Mutating a Minibinder Against a Molybdopterin Synthase Subunit

The target is the molybdopterin synthase sulfur carrier subunit from Marinagarivorans.

Target sequence: MSSIKLCFFAALSESLGVRDENYPLDSTISLDALKKALTQRGQHWQALADPSILCAINQEMAAGNPDINPNDEVAFFPPVTGG

Starting binder sequence: SEEEEEEEEVKELKKLIKLLEKIAQKAEKKVAKIKKKKKEAEDEEEKEEAEKEIALLEYFIKTIKQLLLIEKEEAAKASN

Computed backbone of the complex, before any changes:
């Protein structure tokens, strides 16, 4: 069974109660589809629906709605205020 | 077992810090590459597209660097 690695940072990891997890995935899905699946887990997962959440796939900034493949690493970052 | 919990937390934070550092490094390299491409572009549409991409990456880098400060502060607290 293939999976992807999910990583969550700072306020996201605190509100979700998890820093990382292995998410079963054996075929390609879009980033939007992944976010939708995660938000359906429960109310505190709704934070991922915020359009200000930034993402990286395999350590590179994700723009738009890219595809995610088995064995990818997907990181989610909360917005932080710059000054 | 309190010592074991602190070691585990420090290891986890160090992994996250290394991940954030790599992400910032790759984004900075991409900004440099795109700035060079923008400078060489003759087409105004290509220059505008490059500028939009640079702006997105610079905001992303700023976010990652702010998160790095947070995680490094957490790691320092955990090891003290």
């Amino acid at each position: 069974m293939s999976s992807i690695k999910l990583c969550f940072f700072a306020a996201l990891s605190e509100s979700l109660g998890v820093r990382d997890e292995n998410y079963p995935l054996d075929s390609t899905i879009s980033l939007d589809a992944l976010k939708k699946a995660l938000t359906q887990r429960g109310q505190h997962w709704q934070a991922l629906a915020d359009p200000s959440i930034l993402c990286a796939i395999n350590q590179e900034m994700a723009a738009g709605n890219p595809d995610i493949n088995p064995n990818d690493e997907v990181a989610f970052f909360p917005p932080v205020t710059g000054g | 077992s309190e010592e074991e919990e602190e070691e585990e937390e420090v290891k986890e934070l160090k992994k996250l810090i290394k991940l954030l550092e790599k992400i910032a490094q790759k984004a900075e390299k991409k900004v440099a590459k795109i700035k060079k491409k923008k400078k060489e572009a003759e087409d105004e549409e290509e220059k505008e597209e490059a500028e939009k991409e640079i702006a997105l990456l610079e905001y992303f880098i700023k976010t990652i660097k702010q998160l790095l400060l947070i995680e490094k502060e957490e790691a320092a607290k955990a090891s003290n």

All structures and outcomes here are computed predictions, and real binding may differ.

Step 1. Under Leu56→Met/Leu67→Trp, predicted binding to the target is worse than for the starting sequence, which remains the working design. Both positions lie on the binder's second helix. Met56 rests on target Met61, as leucine does. Leu67 touches target Phe77, Pro78 and Val80, whereas tryptophan leaves Phe77, reaches Ala10 and Pro79, and hydrogen-bonds to the Pro78 backbone. Losing Phe77 may outweigh these gains, though neither mutation is tested alone.

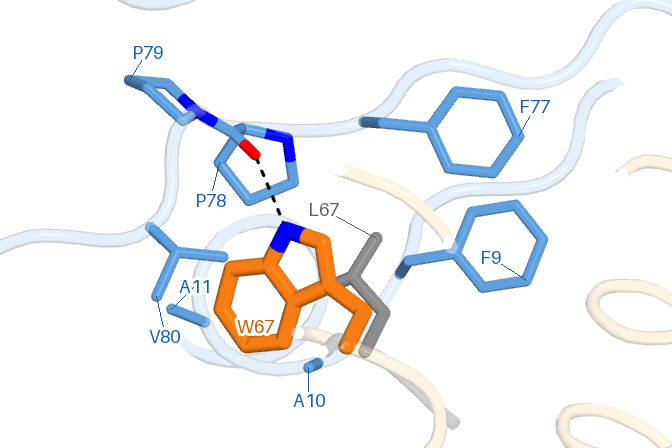
Leu67→Trp near target Phe77, Pro78 and Val80, with the old side chain gray, the new one orange and target residues blue. Here and below, any dashes link polar atoms that lie close in one sampled model; the discussion ignores those that don't recur across predictions.

Step 2. With Lys22→Arg included, the binder is expected to track the working design closely. On the first helix, lysine lies against target Gln59, while arginine only grazes it. That contact appears to contribute little, and lysine stays.

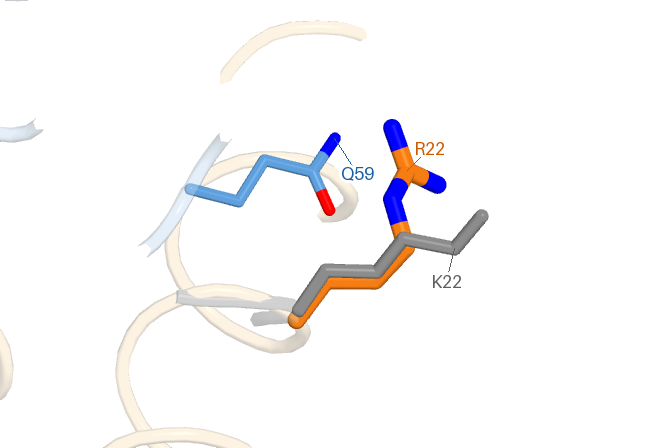
Lys22→Arg beside target Gln59.

Step 3. The Glu12→Asp variant is predicted to be about as good a binder as the working design. Glu12, on the first helix, forms a salt bridge with target Arg19 but also sits near the like charge of target Asp20. The shorter aspartate gives up both interactions, so attraction and repulsion may cancel. Glutamate is retained.

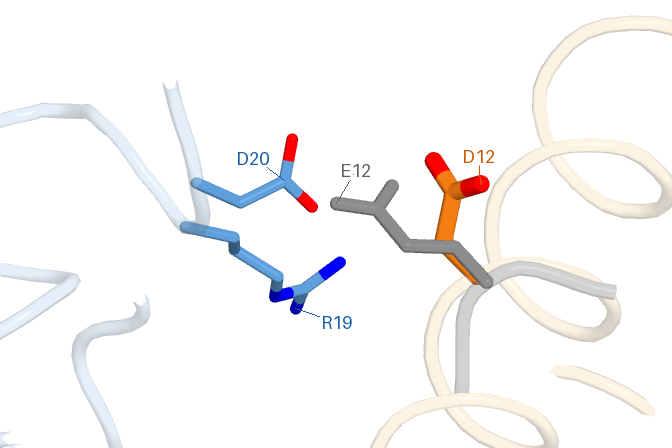
Glu12→Asp with target Arg19 and Asp20.

Step 4. For Glu12→Asp/Ile23→Val, the computed verdict is neutral for binding. Asp12 again hardly reaches target Arg19. Valine, one carbon smaller than isoleucine, preserves the first helix's contacts with target Gln59 and Phe77, suggesting that the extra carbon is dispensable. Neither mutation is adopted.

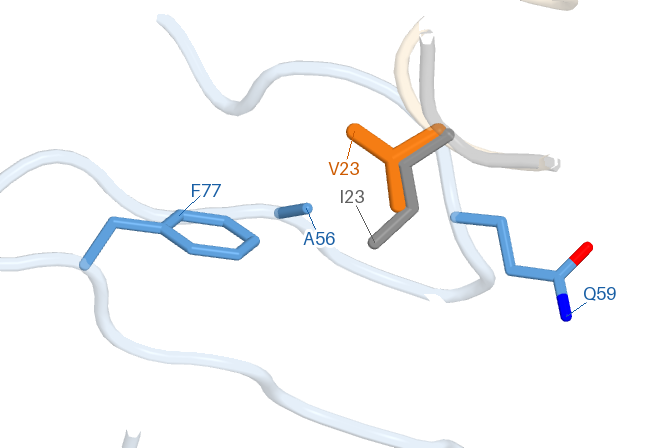
Ile23→Val near target Ala56, Gln59 and Phe77.

Step 5. Under Ile23→Thr/Gln66→Ile/Glu71→Asn, modelled binding is essentially unaffected. Thr23 keeps target Gln59 but loses Phe77. On the second helix, Ile66 still meets target Val80 but cannot make glutamine's hydrogen bond to the Thr81 backbone, and Asn71, like glutamate, only brushes the target. Meanwhile, binder Lys26 gains a hydrogen bond to the backbone of target Asn58, and binder Leu19 leaves target Gln59. These shifts may be minor or offsetting, and the working design stands.

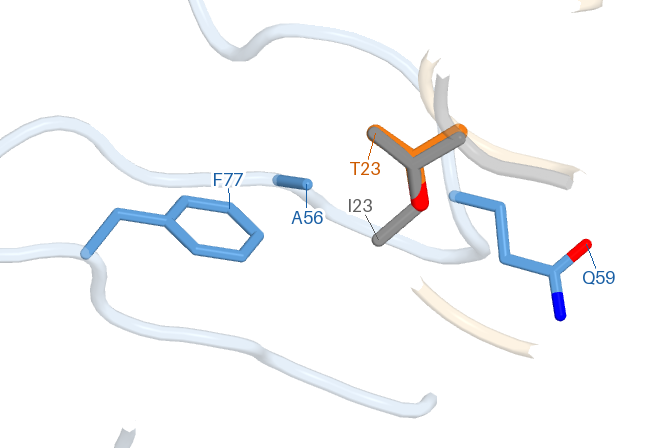
Ile23→Thr near target Ala56, Gln59 and Phe77.

Step 6. As long as Gln66→Thr/Glu71→Trp is included, the binder is predicted to underperform the working design by a wide margin. Thr66 keeps target Val80 and loses the Thr81 hydrogen bond, while Trp71 settles against target Ala10, which glutamate scarcely touches. The same bond disappears in step 5 without a net cost, so the contacts do not readily explain the drop. The pair is discarded.

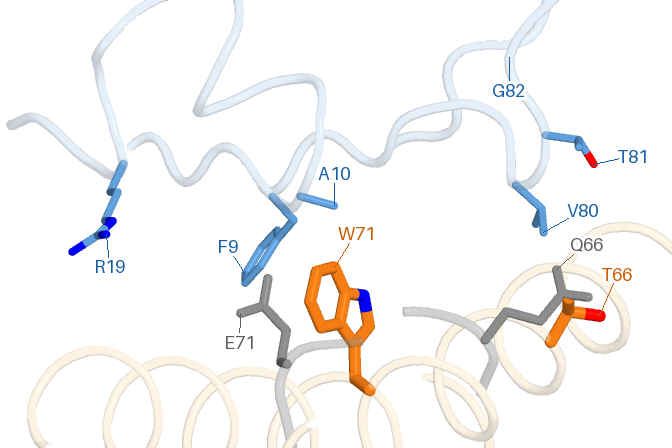
Gln66→Thr/Glu71→Trp with target Phe9, Ala10, Val80 and Thr81.

Step 7. The Ile23→Phe/Leu57→Val/Thr63→Phe variant is a far worse binder than the working design in the prediction, and is dropped. The original residues contact target Gln59 and Phe77 (from Ile23), Met61 (from Leu57) and Leu54 (from Thr63). The variant has no reliable bound arrangement, so its contacts are unknown. Two added rings may crowd the interface, but no single mutation can be blamed.

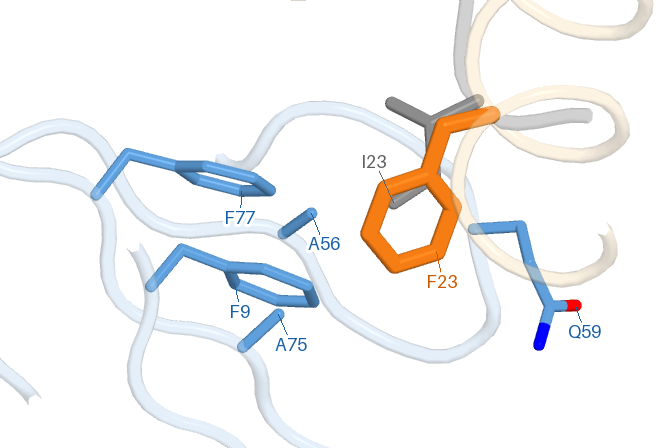
Ile23→Phe in the region of target Phe9, Gln59 and Phe77.

Step 8. Lys22→Asn is computed to be neutral for binding. Asparagine gives up the positive charge and most of lysine's contact with target Gln59. Together with step 2, this suggests that position 22 is tolerant. Lysine again stays.

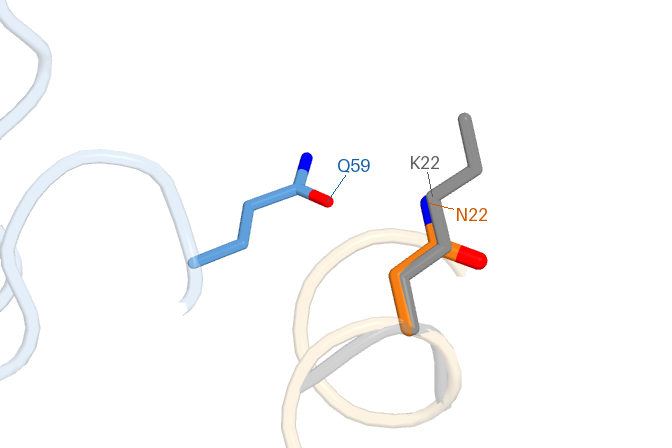
Lys22→Asn beside target Gln59.

Step 9. Under Glu12→Ser/Phe60→Tyr, predicted binding is much worse, and neither mutation is kept. Ser12 loses the salt bridge to target Arg19, as the harmless Asp12 does. Phe60, on the second helix, lies against target Leu54, Met61 and Phe77. Tyrosine loses Phe77, and neighboring contacts rearrange: binder Leu57 leaves target Met61 and binder Tyr59 leaves target Leu54. A hydroxyl poorly suited to this hydrophobic patch is the likelier cause, although it is not isolated here.

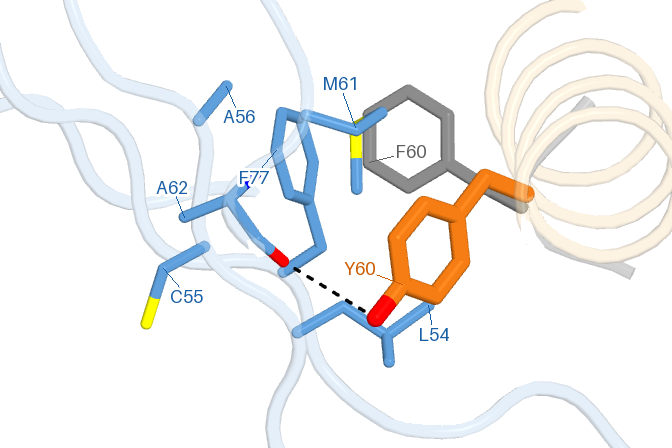
Phe60→Tyr among target Leu54, Met61 and Phe77.

Step 10. With Leu16→Arg, the binder is expected to outbind the working design. Leucine, on the first helix, contacts target Phe9 and Arg19. Arginine keeps both and adds a salt bridge to target Asp20 and a hydrogen bond to the Phe8 backbone. Its long aliphatic stem seems to stand in for leucine while its charged tip finds polar partners, apparently outweighing repulsion from target Arg19. This variant becomes the working design.

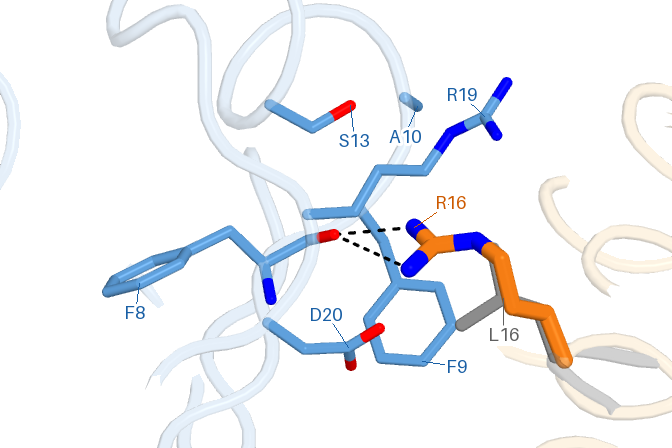
Leu16→Arg with target Phe8, Phe9, Arg19 and Asp20.

Step 11. The Phe60→Ala variant is modelled as a worse binder than the new working design. Alanine retains target Met61 but cannot reach Leu54 or Phe77. Binder Ile23 picks up target Ala56 and Met61, and binder Leu19 picks up target Cys7, without making good the loss. This lone mutation suggests that the ring is needed to cover the hydrophobic patch, and Phe60 stays.

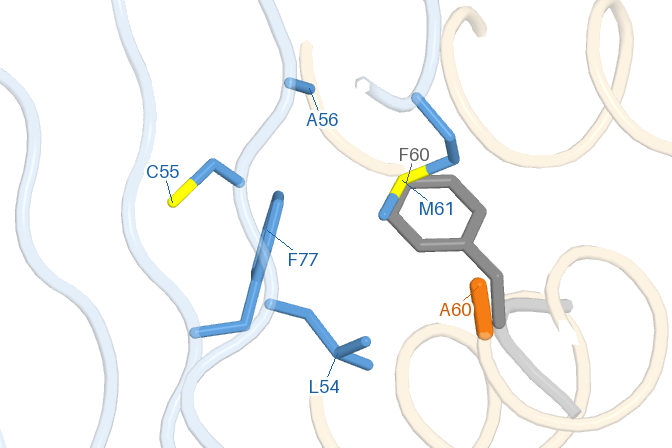
Phe60→Ala among target Leu54, Met61 and Phe77.

Step 12. For Phe60→Asn/Ile64→Ala, the predicted verdict is strongly destabilizing for binding. Asn60 keeps only target Met61, and Ala64, a helical turn away, loses isoleucine's contact with target Phe77. Binder Leu57 also comes off target Met61. Removing two hydrophobic partners of Phe77 while introducing a polar amide plausibly accounts for the large loss. The working design is unchanged.

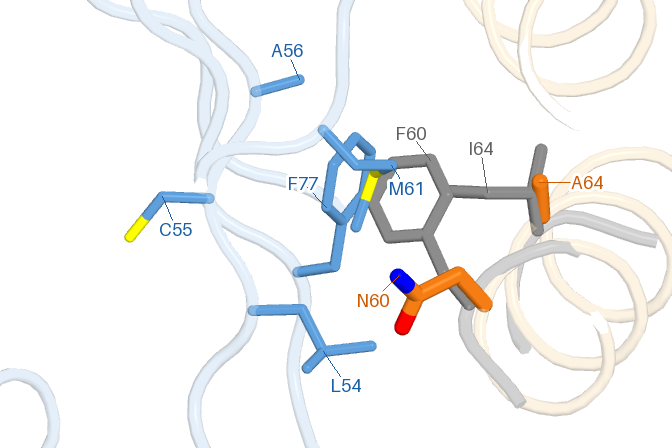
Phe60→Asn/Ile64→Ala near target Leu54, Met61 and Phe77.

Step 13. Under Leu13→Ile/Leu19→Tyr, computed binding is about the same. On the first helix, Ile13 loses a marginal contact with target Arg19. Tyr19 keeps leucine's contacts with target Phe9 and Gln59, adds Glu73 and Ala75, and hydrogen-bonds to Glu73. However, binder Arg16 loses its bond to the target Phe8 backbone, and binder Glu9 loses a salt bridge to target Arg19. Gains and losses may balance, and the pair is not adopted.

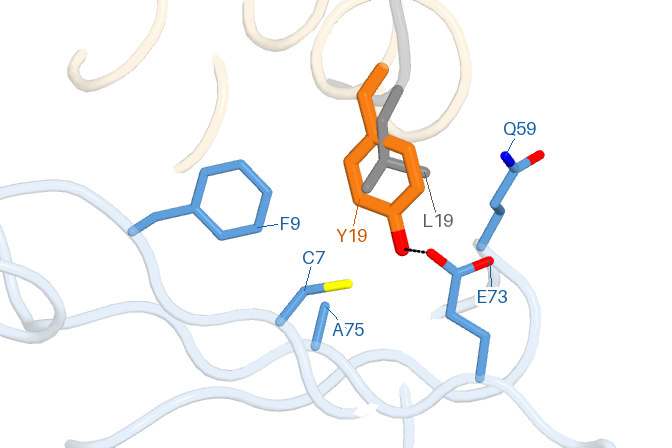
Leu19→Tyr with target Phe9, Gln59, Glu73 and Ala75.

Step 14. Provided Leu19→Phe/Leu68→Ile/Ala78→Leu is included, the binder is predicted to outperform the working design. Phe19 extends leucine's reach from target Phe9 and Gln59 to Glu73 and Ala75, as tyrosine does, but here the polar contacts lost in step 13 survive. Binder positions 68 and 78, on the second helix, have no lasting target contact before or after. The ring is thus the most plausible contributor, though indirect effects of the other two remain possible. All three are carried forward.

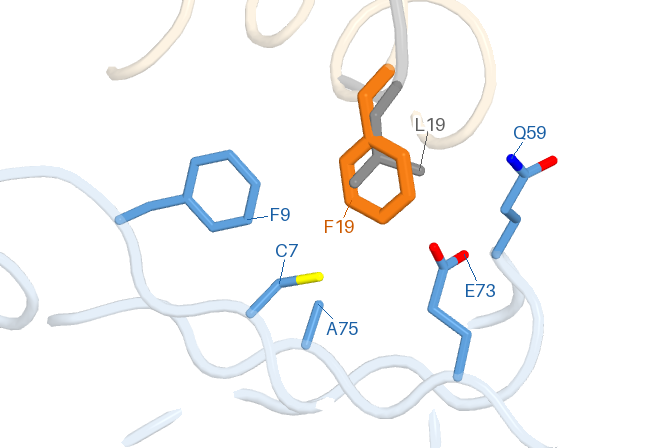
Leu19→Phe with target Phe9, Gln59, Glu73 and Ala75.

Step 15. The Glu71→Tyr/Lys77→Arg variant is predicted to be a better binder than the working design, and replaces it. Where glutamate merely skims target Ala10, tyrosine lies against Phe9 and Ala10 and hydrogen-bonds to the Ala10 backbone. Binder position 77 stays clear of the target, and binder Ile23 loses contact with target Phe77. Tyr71 probably supplies the gain, though it is not tested alone. Ring size alone seems insufficient, since Trp71 in step 6 makes neither the Phe9 contact nor the hydrogen bond.

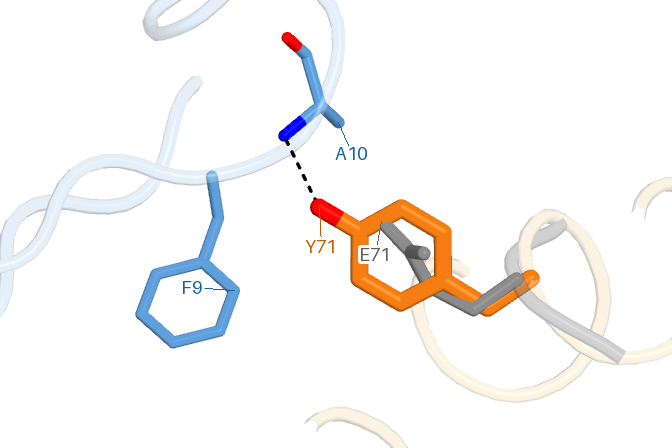
Glu71→Tyr beside target Phe9 and Ala10.

Step 16. For Arg16→Trp/Lys26→Tyr/Tyr71→Ile, the computed verdict is severely destabilizing for binding, and no dependable complex emerges. The mutations remove Arg16's salt bridge and backbone hydrogen bonds, Lys26's hydrogen bond to target Gln59, and Tyr71's bond to target Ala10. Losing these polar anchors together may explain the result, but their shares cannot be separated. The variant is discarded.

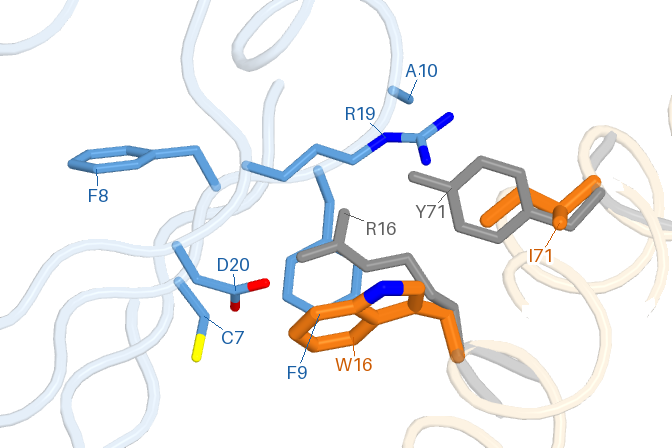
Arg16→Trp/Tyr71→Ile laid onto the earlier design's pose, near target Phe8, Phe9, Ala10, Arg19 and Asp20.

The best design overall comes from step 15 and carries Leu16→Arg/Leu19→Phe/Leu68→Ile/Glu71→Tyr/Lys77→Arg/Ala78→Leu. It is predicted to bind far better than the starting sequence, with a confidently modelled interface.

Final binder sequence: SEEEEEEEEVKELKKRIKFLEKIAQKAEKKVAKIKKKKKEAEDEEEKEEAEKEIALLEYFIKTIKQLILIYKEEAARLSN

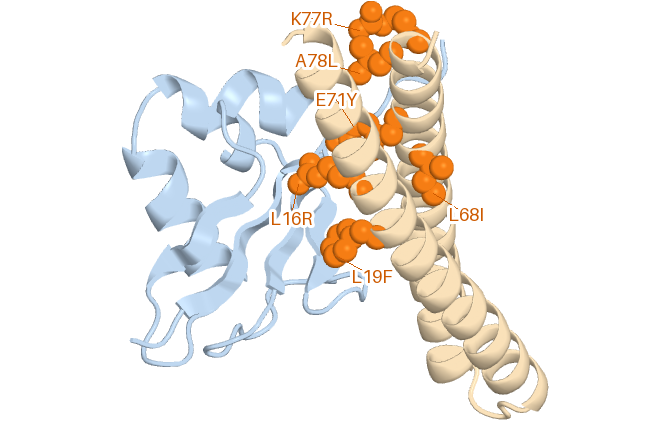
The final complex, with the target pale blue, the binder pale orange and side chains that differ from the start as orange spheres.

For this target, the predictions favor a hydrophobic center bordered by well-placed polar groups. Binder Phe60 covers target Leu54, Met61 and Phe77, and binder Leu20, Ile64 and Leu67 also supply nonpolar contacts to Phe77. Around target Phe9, the favored binder residues are arginine at 16, reaching target Asp20 and the Phe8 backbone; phenylalanine at 19, reaching target Glu73 and Ala75; and tyrosine at 71, bonding to the target Ala10 backbone. Only the first of these is shown to help on its own.

Binder positions 12 and 22 tolerate some variation, and 23 accepts smaller side chains. The predictions argue against shrinking Phe60 or making it polar, and against removing several polar anchors at once. They also counsel caution with added bulk, since every combination containing tryptophan at 16, 67 or 71, or phenylalanine at 23 and 63, fares worse.